# Reading a nanobody interface with a DUF2255 family protein

Target, a bacterial DUF2255 family protein or one domain of it: MEVVELHTQDEKGETVTTRLWIVDDEGYQYLRVGADGSGWFSRLQANGSFEMTRDGVTARYETVLRRDKSDRINDLMQVKYTWGDSLIGTLVGSREKSIPIELHPLS

Starting nanobody: QVQLQESGGGLVQAGGSLRLSCAVSGINISNYFIYWYRQAPGKQRELVAIITNFGRKTYADSAKGRFTISRDNTKNTVYLQMDNLKPEDTAVYYCNADYIYGSYWGQGTQVTVSS

The two are predicted to dock like this:
């Protein structure tokens, strides 16, 4: 089960590492943020960009919200991380619980 | 109450230009990602351009090199400059402001490109 590490900076400049699920679609990488907000996304918004480590490779990214891909990305996440009986549980949940975050490489 | 109002659409001949505006009230666009979408009759809505809250711009392949998204935070307004227009660009164009807490849409402006 693949988990990536996001490295963001807090108000004091200290690195905060957050472990997240990731999927690939159409040549981009996608994370999800909850509709109630997340600390890592708030830090990302304040910083403008962040580093992510995936498979031991660290690179810097900017993000774009892709609410238009919510159904697609949520389906991909379900297939990759959720299987069998838990699929029924996710169909009962809120349809706007998670928002896709598209990653754009900087360097 | 949040309102997005598109303007600047109309009828134009192929090869011409239009500048769309999206005037926003009720929120501060500097905190939002702003999108232009378009929808032609009988087709799914498609993304055209994005400008992030930090000003980075992304375009769909169909728009690259011809369209330019921009924003003026002091006027709370977003623009889409459309050059070298083609009949395939005929659609209703919508602006959208999105952040985690909500997504807001305009009512759209019609762009019609004649051959």
């Amino acid at each position: 089960m693949e988990v990536v590490e996001l490295h963001t900076q807090d108000e004091k400049g200290e690195t905060v590492t957050t472990r997240l699920w990731i999927v690939d679609d159409e040549g981009y990488q996608y994370l999800r943020v909850g509709a109630d907000g997340s600390g890592w996304f708030s830090r990302l918004q304040a910083n403008g960009s962040f580093e992510m480590t995936r498979d031991g490779v660290t690179a810097r990214y900017e993000t774009v919200l892709r609410r238009d891909k919510s159904d697609r990305i949520n389906d991909l996440m379900q297939v990759k991380y959720t299987w069998g009986d838990s699929l029924i549980g996710t169909l009962v949940g809120s349809r706007e619980k998670s928002i896709p975050i598209e990653l754009h490489p900087l360097s | 109450q949040v309102q997005l109002q598109e303007s600047g659409g109309g009828l134009v001949q192929a090869g011409g230009s239009l500048r769309l505006s999206c005037a926003v009230s009720g929120i501060n666009i500097s905190n939002y990602f702003i999108y232009w979408y378009r929808q032609a009759p009988g087709k799914q809505r498609e993304l055209v351009a994005i400008i992030t809250n930090f000003g980075r711009k992304t375009y769909a392949d169909s728009a690259k090199g011809r369209f330019t998204i921009s924003r003026d935070n002091t006027k709370n307004t977003v623009y889409l400059q459309m050059d070298n227009l083609k009949p395939e660009d005929t659609a209703v164009y919508y602006c959208n402001a999105d952040y985690i807490y909500g997504s807001y849409w305009g009512q759209g402006t019609q762009v019609t490109v004649s051959s």

The site centres on a target strand running from E62 to L65 and the loop that follows, with R66, R67 and D68. Nearby lie the target's V33 to G37, a helix carrying F41 and Q45, and strand residues I99 and H104. The nanobody approaches mainly through its three binding loops, CDR1, CDR2 and CDR3. Numbering runs sequentially along each chain and follows no antibody scheme.

Every structure here, and every gain, loss or tie, is a computed estimate rather than a measurement. Each round makes mutations in the template, the best nanobody so far, and is judged against it.

## Round 1

What happens with R56K in CDR2 and Y99N in CDR3? Together they are predicted to improve binding, and both enter the template.

R56 forms a salt bridge with target E62 and a hydrogen bond to target H104. K56 lies against both and adds target V64, though neither bond appears in this model. N99 gives up the tyrosine's hydrogen bonds to target Q45 and R67, and only grazes Q45 and L65. The binder's Y35 and S103 also lose some packing. These contacts do not explain the gain.

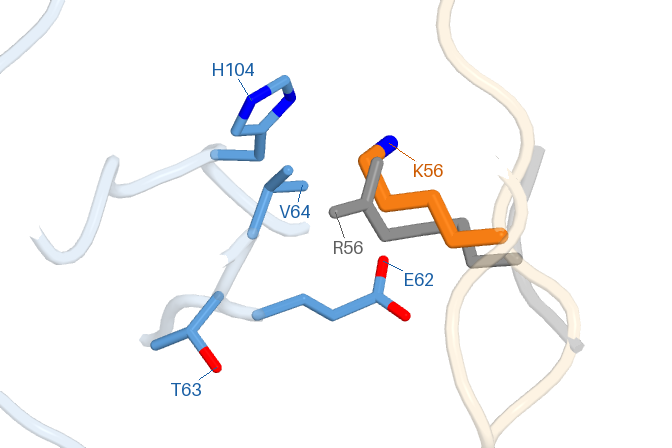
R56K beside target E62, T63, V64 and H104, with the old side chain gray, the new one orange and target residues blue. Throughout, dashed lines are the polar contacts of just the one model drawn; the description keeps to bonds found in a majority of the models.

## Round 2

What does S103N do in CDR3? It is predicted to improve binding and is carried forward.

Serine hardly reaches target R67, whereas asparagine rests against it. A somewhat longer polar side chain probably suits this charged neighbour by adding contact while remaining comfortable in water.

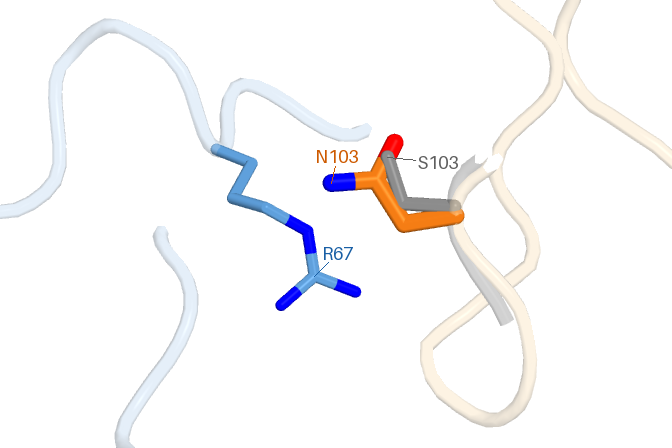
S103N with target R67.

## Round 3

How do serines at two positions, F54S and D98S, fare? The pair is predicted to impair binding severely.

In CDR2, F54 covers target Q45, N47 and G48, while S54 instead hydrogen-bonds to target E62. In CDR3, D98 touches target L65 and forms a salt bridge with R67, where S98 offers only a hydrogen bond. The binder's N99 gains a backbone bond to R67, but its Y101 leaves target G37. The new bonds apparently cannot replace an aromatic surface and a charge pair.

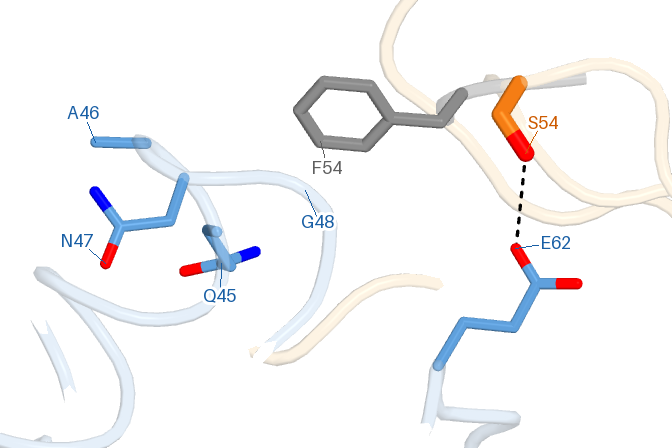
F54S with target Q45, A46, N47, G48 and E62.

## Round 4

What about Y35W in CDR1 with I100S in CDR3? A large loss of binding is predicted, and the nanobody can no longer be placed reliably.

In the template, Y35 hydrogen-bonds to the backbone of target L65. I100 nestles among target V33, F41, L65 and I99, its backbone bonding to R67. Tryptophan lacks the tyrosine hydroxyl, and serine is small and polar for so hydrophobic a patch, so either could be responsible.

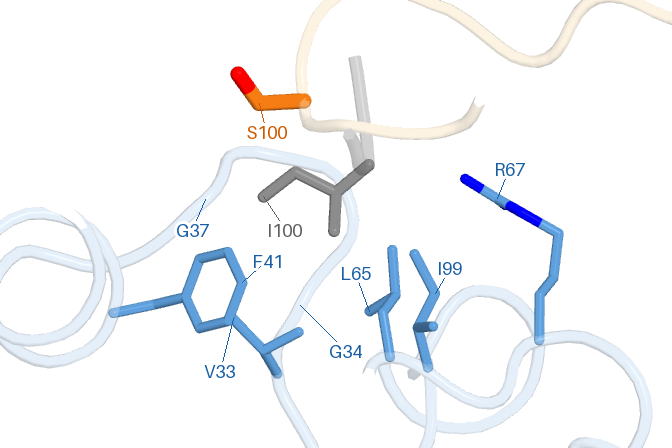
I100S laid onto the template's pose, with target V33, G34, G37, F41, L65, R67 and I99.

## Round 5

Where do K56T and N103E take the design? They are predicted to impair binding greatly.

In the current template, K56 forms a salt bridge with target E62 and touches H104. Threonine keeps only a hydrogen bond to E62. Meanwhile E103 adds a salt bridge with target R67. One charge pair is traded for another, and the result suggests that they are not interchangeable.

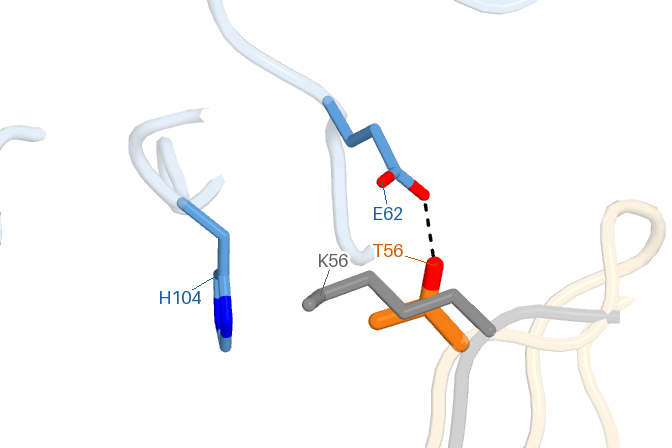
K56T with target E62 and H104.

## Round 6

And D98I together with I100S? Predicted binding falls sharply, with no dependable model of the complex.

Isoleucine at 98 cannot pair with the charge of target R67, and serine at 100 has little to offer the hydrophobic patch around target F41. Both CDR3 changes are plausible causes, and this round cannot separate them.

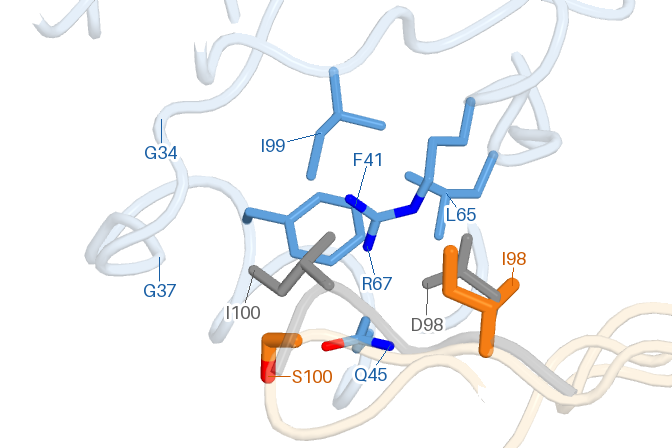
I100S and D98I laid onto the template's pose, with target G34, G37, F41, Q45, L65, R67 and I99.

## Round 7

What if Y35W is paired with I100V? This is predicted to impair binding severely, again leaving the pose uncertain.

Valine keeps position 100 hydrophobic and is just one carbon smaller than isoleucine. Suspicion therefore leans toward the bulky tryptophan, which may disrupt the bond to target L65's backbone, although it is not tested alone.

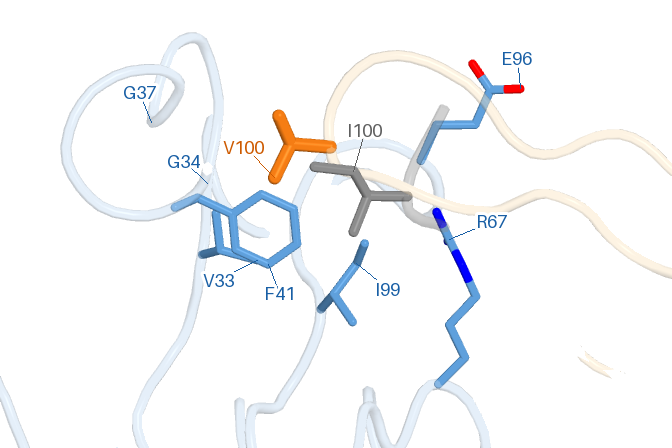
I100V with target V33, G34, G37, F41, R67, E96 and I99.

## Round 8

How does the nanobody respond to Y35I and N103Y? The combination is predicted to impair binding.

I35 has no hydroxyl for the backbone of target L65 and makes no lasting contact. Y103 lies against target R67, as asparagine does, and the binder's framework L47 picks up target D68. The missing hydrogen bond is the most visible cost, though Y103 may contribute.

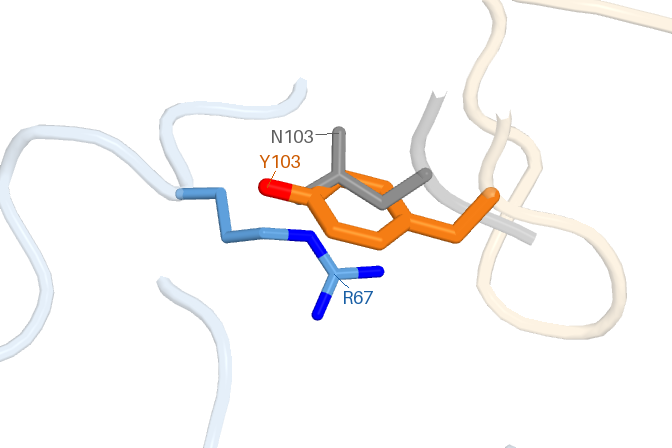
N103Y with target R67.

## Round 9

What does F33L alone do in CDR1? It is predicted to impair binding heavily, and no trustworthy pose emerges.

F33 lies against target V64 and L65. Leucine is also hydrophobic, so that property is evidently not enough. This stretch of strand seems to call for the broad, flat face of an aromatic ring.

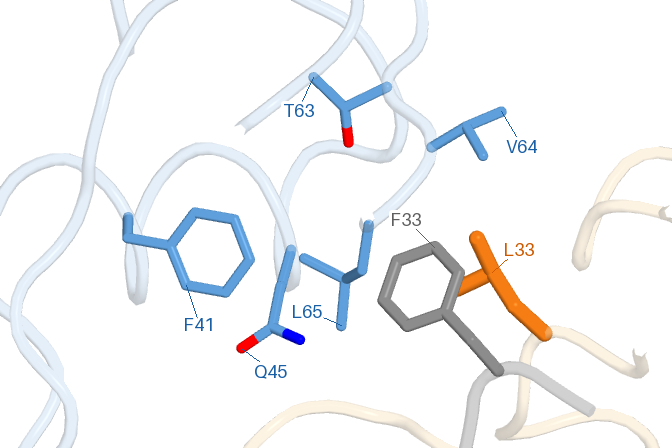
F33L with target F41, Q45, T63, V64 and L65.

## Round 10

What follows from Y101Q and N103E, both in CDR3? Weaker binding is predicted.

Y101 rests on target G37, where the absence of a side chain lets a ring approach the backbone. Glutamine only brushes target D36 and G37. E103 exchanges packing against target R67 for a salt bridge, and the binder's I100 gains target A35. For a second time, that added bridge comes without a net benefit.

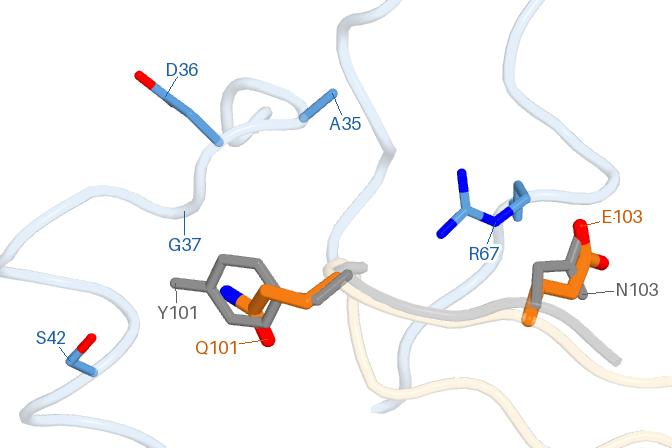
Y101Q and N103E with target A35, D36, G37, S42 and R67.

## Round 11

Suppose the CDR3 charge moves one place along, through D98N and N99D? The swap is predicted to impair binding greatly, and the docking becomes unreliable.

Net charge is unchanged, but the acid leaves the position that pairs with target R67 for one that scarcely meets target L65. Where the charge sits appears to matter.

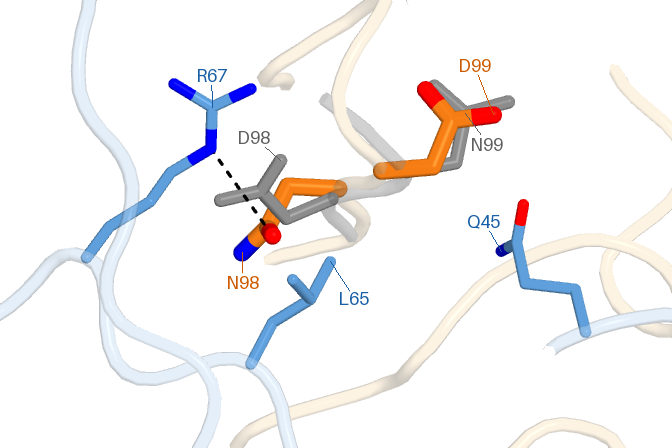
D98N and N99D with target Q45, L65 and R67.

## Round 12

What comes of F33Y with N103S? These mutations are predicted to impair binding.

Y33 keeps the ring against target V64 and L65 and adds a hydrogen bond to T63. S103 falls back to a faint contact with target R67. Since that reverses the gain of round 2, serine is the likelier cause.

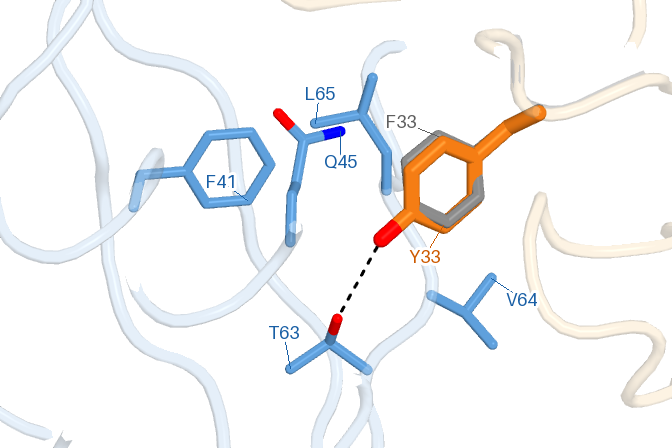
F33Y with target F41, Q45, T63, V64 and L65.

## Round 13

How about I50E in CDR2 alongside N103L? Binding is predicted to suffer badly, with no clear placement on the target.

I50 makes a hydrophobic contact with target V64, and glutamate would bring a charge against that nonpolar side chain. Leucine at 103 removes the polar amide beside target R67. Either mismatch could account for the loss.

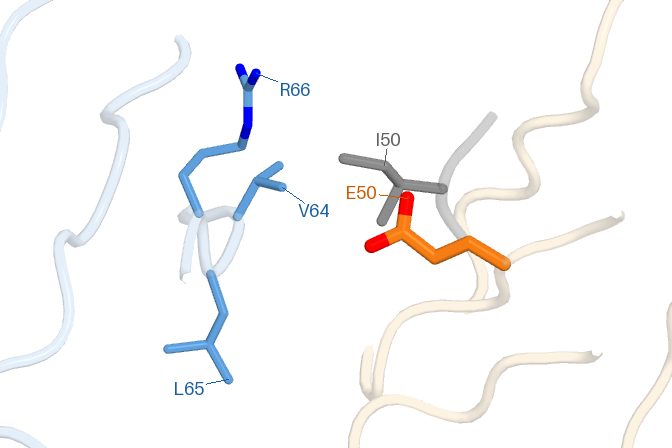
I50E with target V64, L65 and R66.

## Round 14

What is the effect of D98Y by itself? It is predicted to impair binding severely, and the pose cannot be trusted.

Tyrosine removes the charge that pairs with target R67 and puts a large ring where a short side chain meets target L65. With no second mutation involved, this is direct evidence that position 98 matters, probably through charge, size or both.

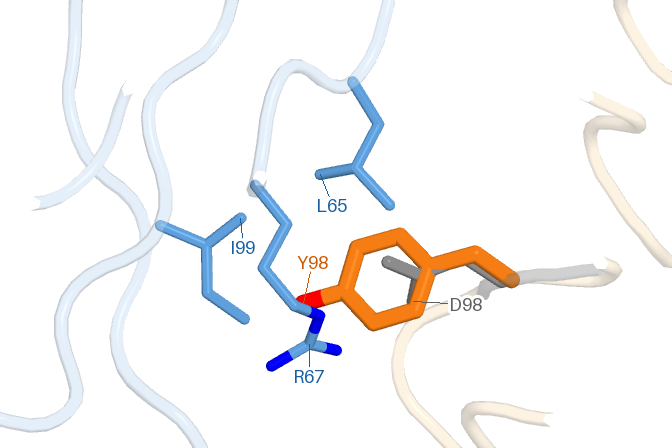
D98Y laid onto the template's pose, with target L65, R67 and I99.

## Round 15

Where does F33Y with I100V land? Predicted binding is essentially unchanged, so the template stays.

Y33 again holds target V64 and L65 and bonds to T63. V100 keeps target F41, L65 and I99 and gains A35, but loses V33 and the backbone bond to R67. Both mutations may be tolerated, or their effects may cancel. Either way, valine can work here, which points further toward tryptophan in round 7.

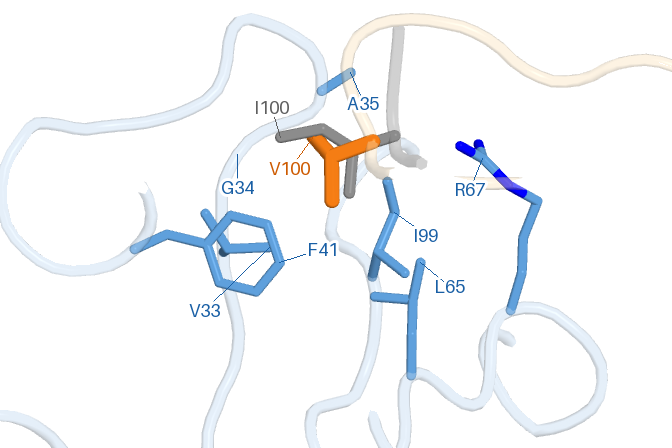
I100V with target V33, G34, A35, F41, L65, R67 and I99.

## Round 16

Does it matter if isoleucine becomes its isomer, in I50L? This mutation is predicted to impair binding.

Both side chains touch target V64, and the binder's I100 even gains target A35, so the contacts do not explain the loss. Isoleucine branches closer to the backbone, and that shape may fit better.

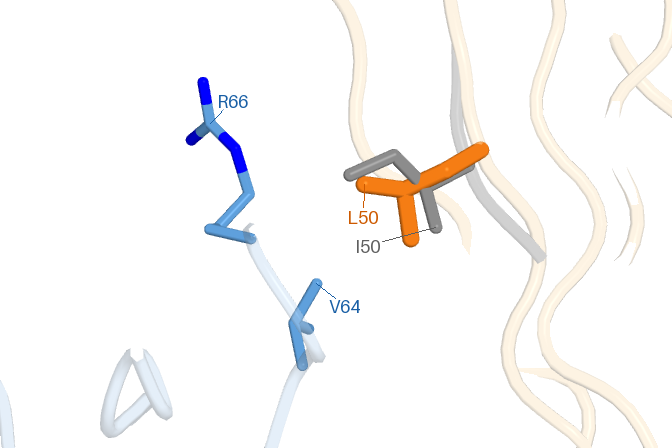
I50L with target V64 and R66.

## Round 17

What do F33L and D98I do together? A steep drop in binding is predicted, without a credible pose.

The nanobody gives up both the ring against target V64 and L65 and the acid facing target R67. F33L alone has a similar result in round 9, so little can be concluded about D98I.

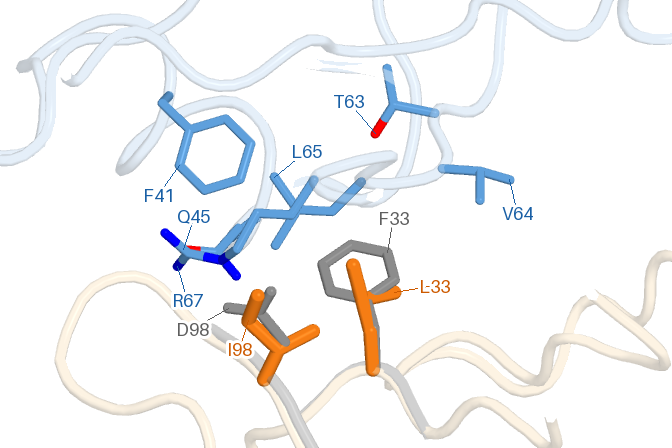
F33L and D98I laid onto the template's pose, with target F41, Q45, T63, V64, L65 and R67.

## Round 18

And if F33Y accompanies D98Q? The pair is predicted to impair binding.

Y33 hydrogen-bonds to target T63, including its backbone, and keeps V64 but loses L65. Q98 also loses L65, while touching and hydrogen-bonding to target R67, and the binder's N99 adds a backbone bond to R67. As F33Y appears in a neutral variant, the likelier explanation is that glutamine only partly replaces the aspartate and its salt bridge.

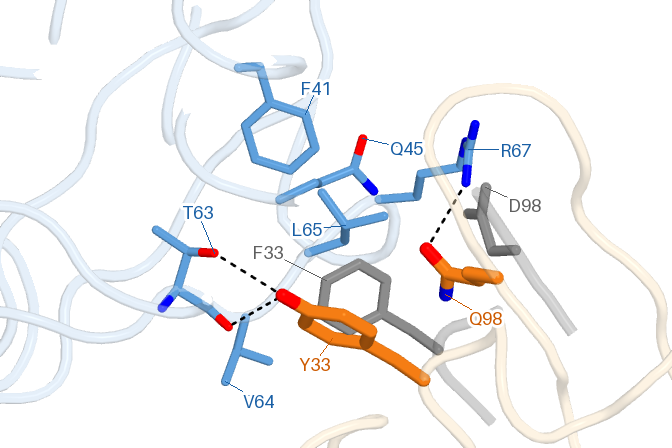
F33Y and D98Q with target F41, Q45, T63, V64, L65 and R67.

## Round 19

What happens with I34M in CDR1 and T58V in CDR2? They are predicted to improve binding, and both are kept.

Position 34 has no consistent target contact before or after, so any effect is probably indirect. V58 touches target H104 as threonine does, with a methyl in place of the hydroxyl that may sit better against the ring. The binder's I100 also gains target A35. Neither mutation can take the credit alone.

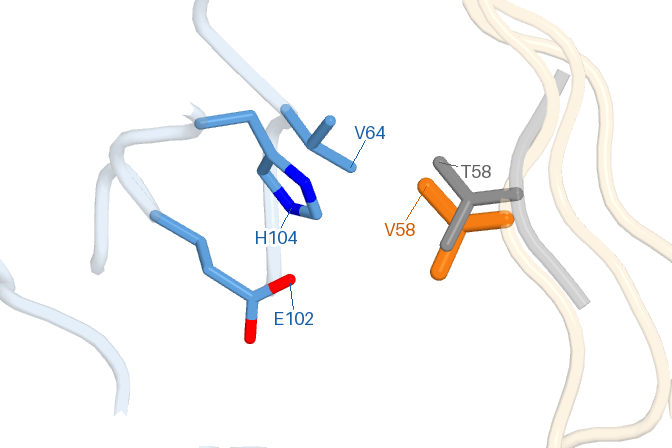
T58V with target V64, E102 and H104.

## The resulting nanobody

The best design overall carries I34M, R56K, T58V, Y99N and S103N. It is predicted to bind far better than the starting nanobody, and its interface is modelled with confidence.

Final sequence: QVQLQESGGGLVQAGGSLRLSCAVSGINISNYFMYWYRQAPGKQRELVAIITNFGKKVYADSAKGRFTISRDNTKNTVYLQMDNLKPEDTAVYYCNADNIYGNYWGQGTQVTVSS

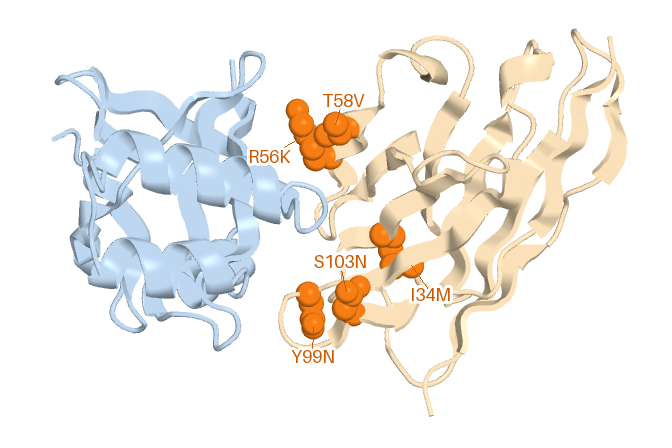
The final complex, with the target pale blue, the nanobody pale orange and side chains that differ from the start as orange spheres.

## What this target wants

Along target V64 and L65, the predictions favor an aromatic ring at binder position 33, isoleucine at 50, and tyrosine at 35 to bond with the backbone. The patch around target F41 and I99 suits a branched hydrophobic residue at 100. At target R67, they favor aspartate at 98, supported by asparagine at 103.

Around this core, the favored design has lysine at 56 facing target E62, valine at 58 against target H104, and rings at 54 and 101 over target G48 and G37. These preferences, like those at 35 and 100, rest on paired mutations and are less certain.

The predictions argue against leucine at 33 or 50, against replacing or moving the acid at 98, and against polar or charged residues at the hydrophobic contacts. An extra hydrogen bond or salt bridge is no guarantee of better predicted binding, especially when it comes at the cost of an existing contact.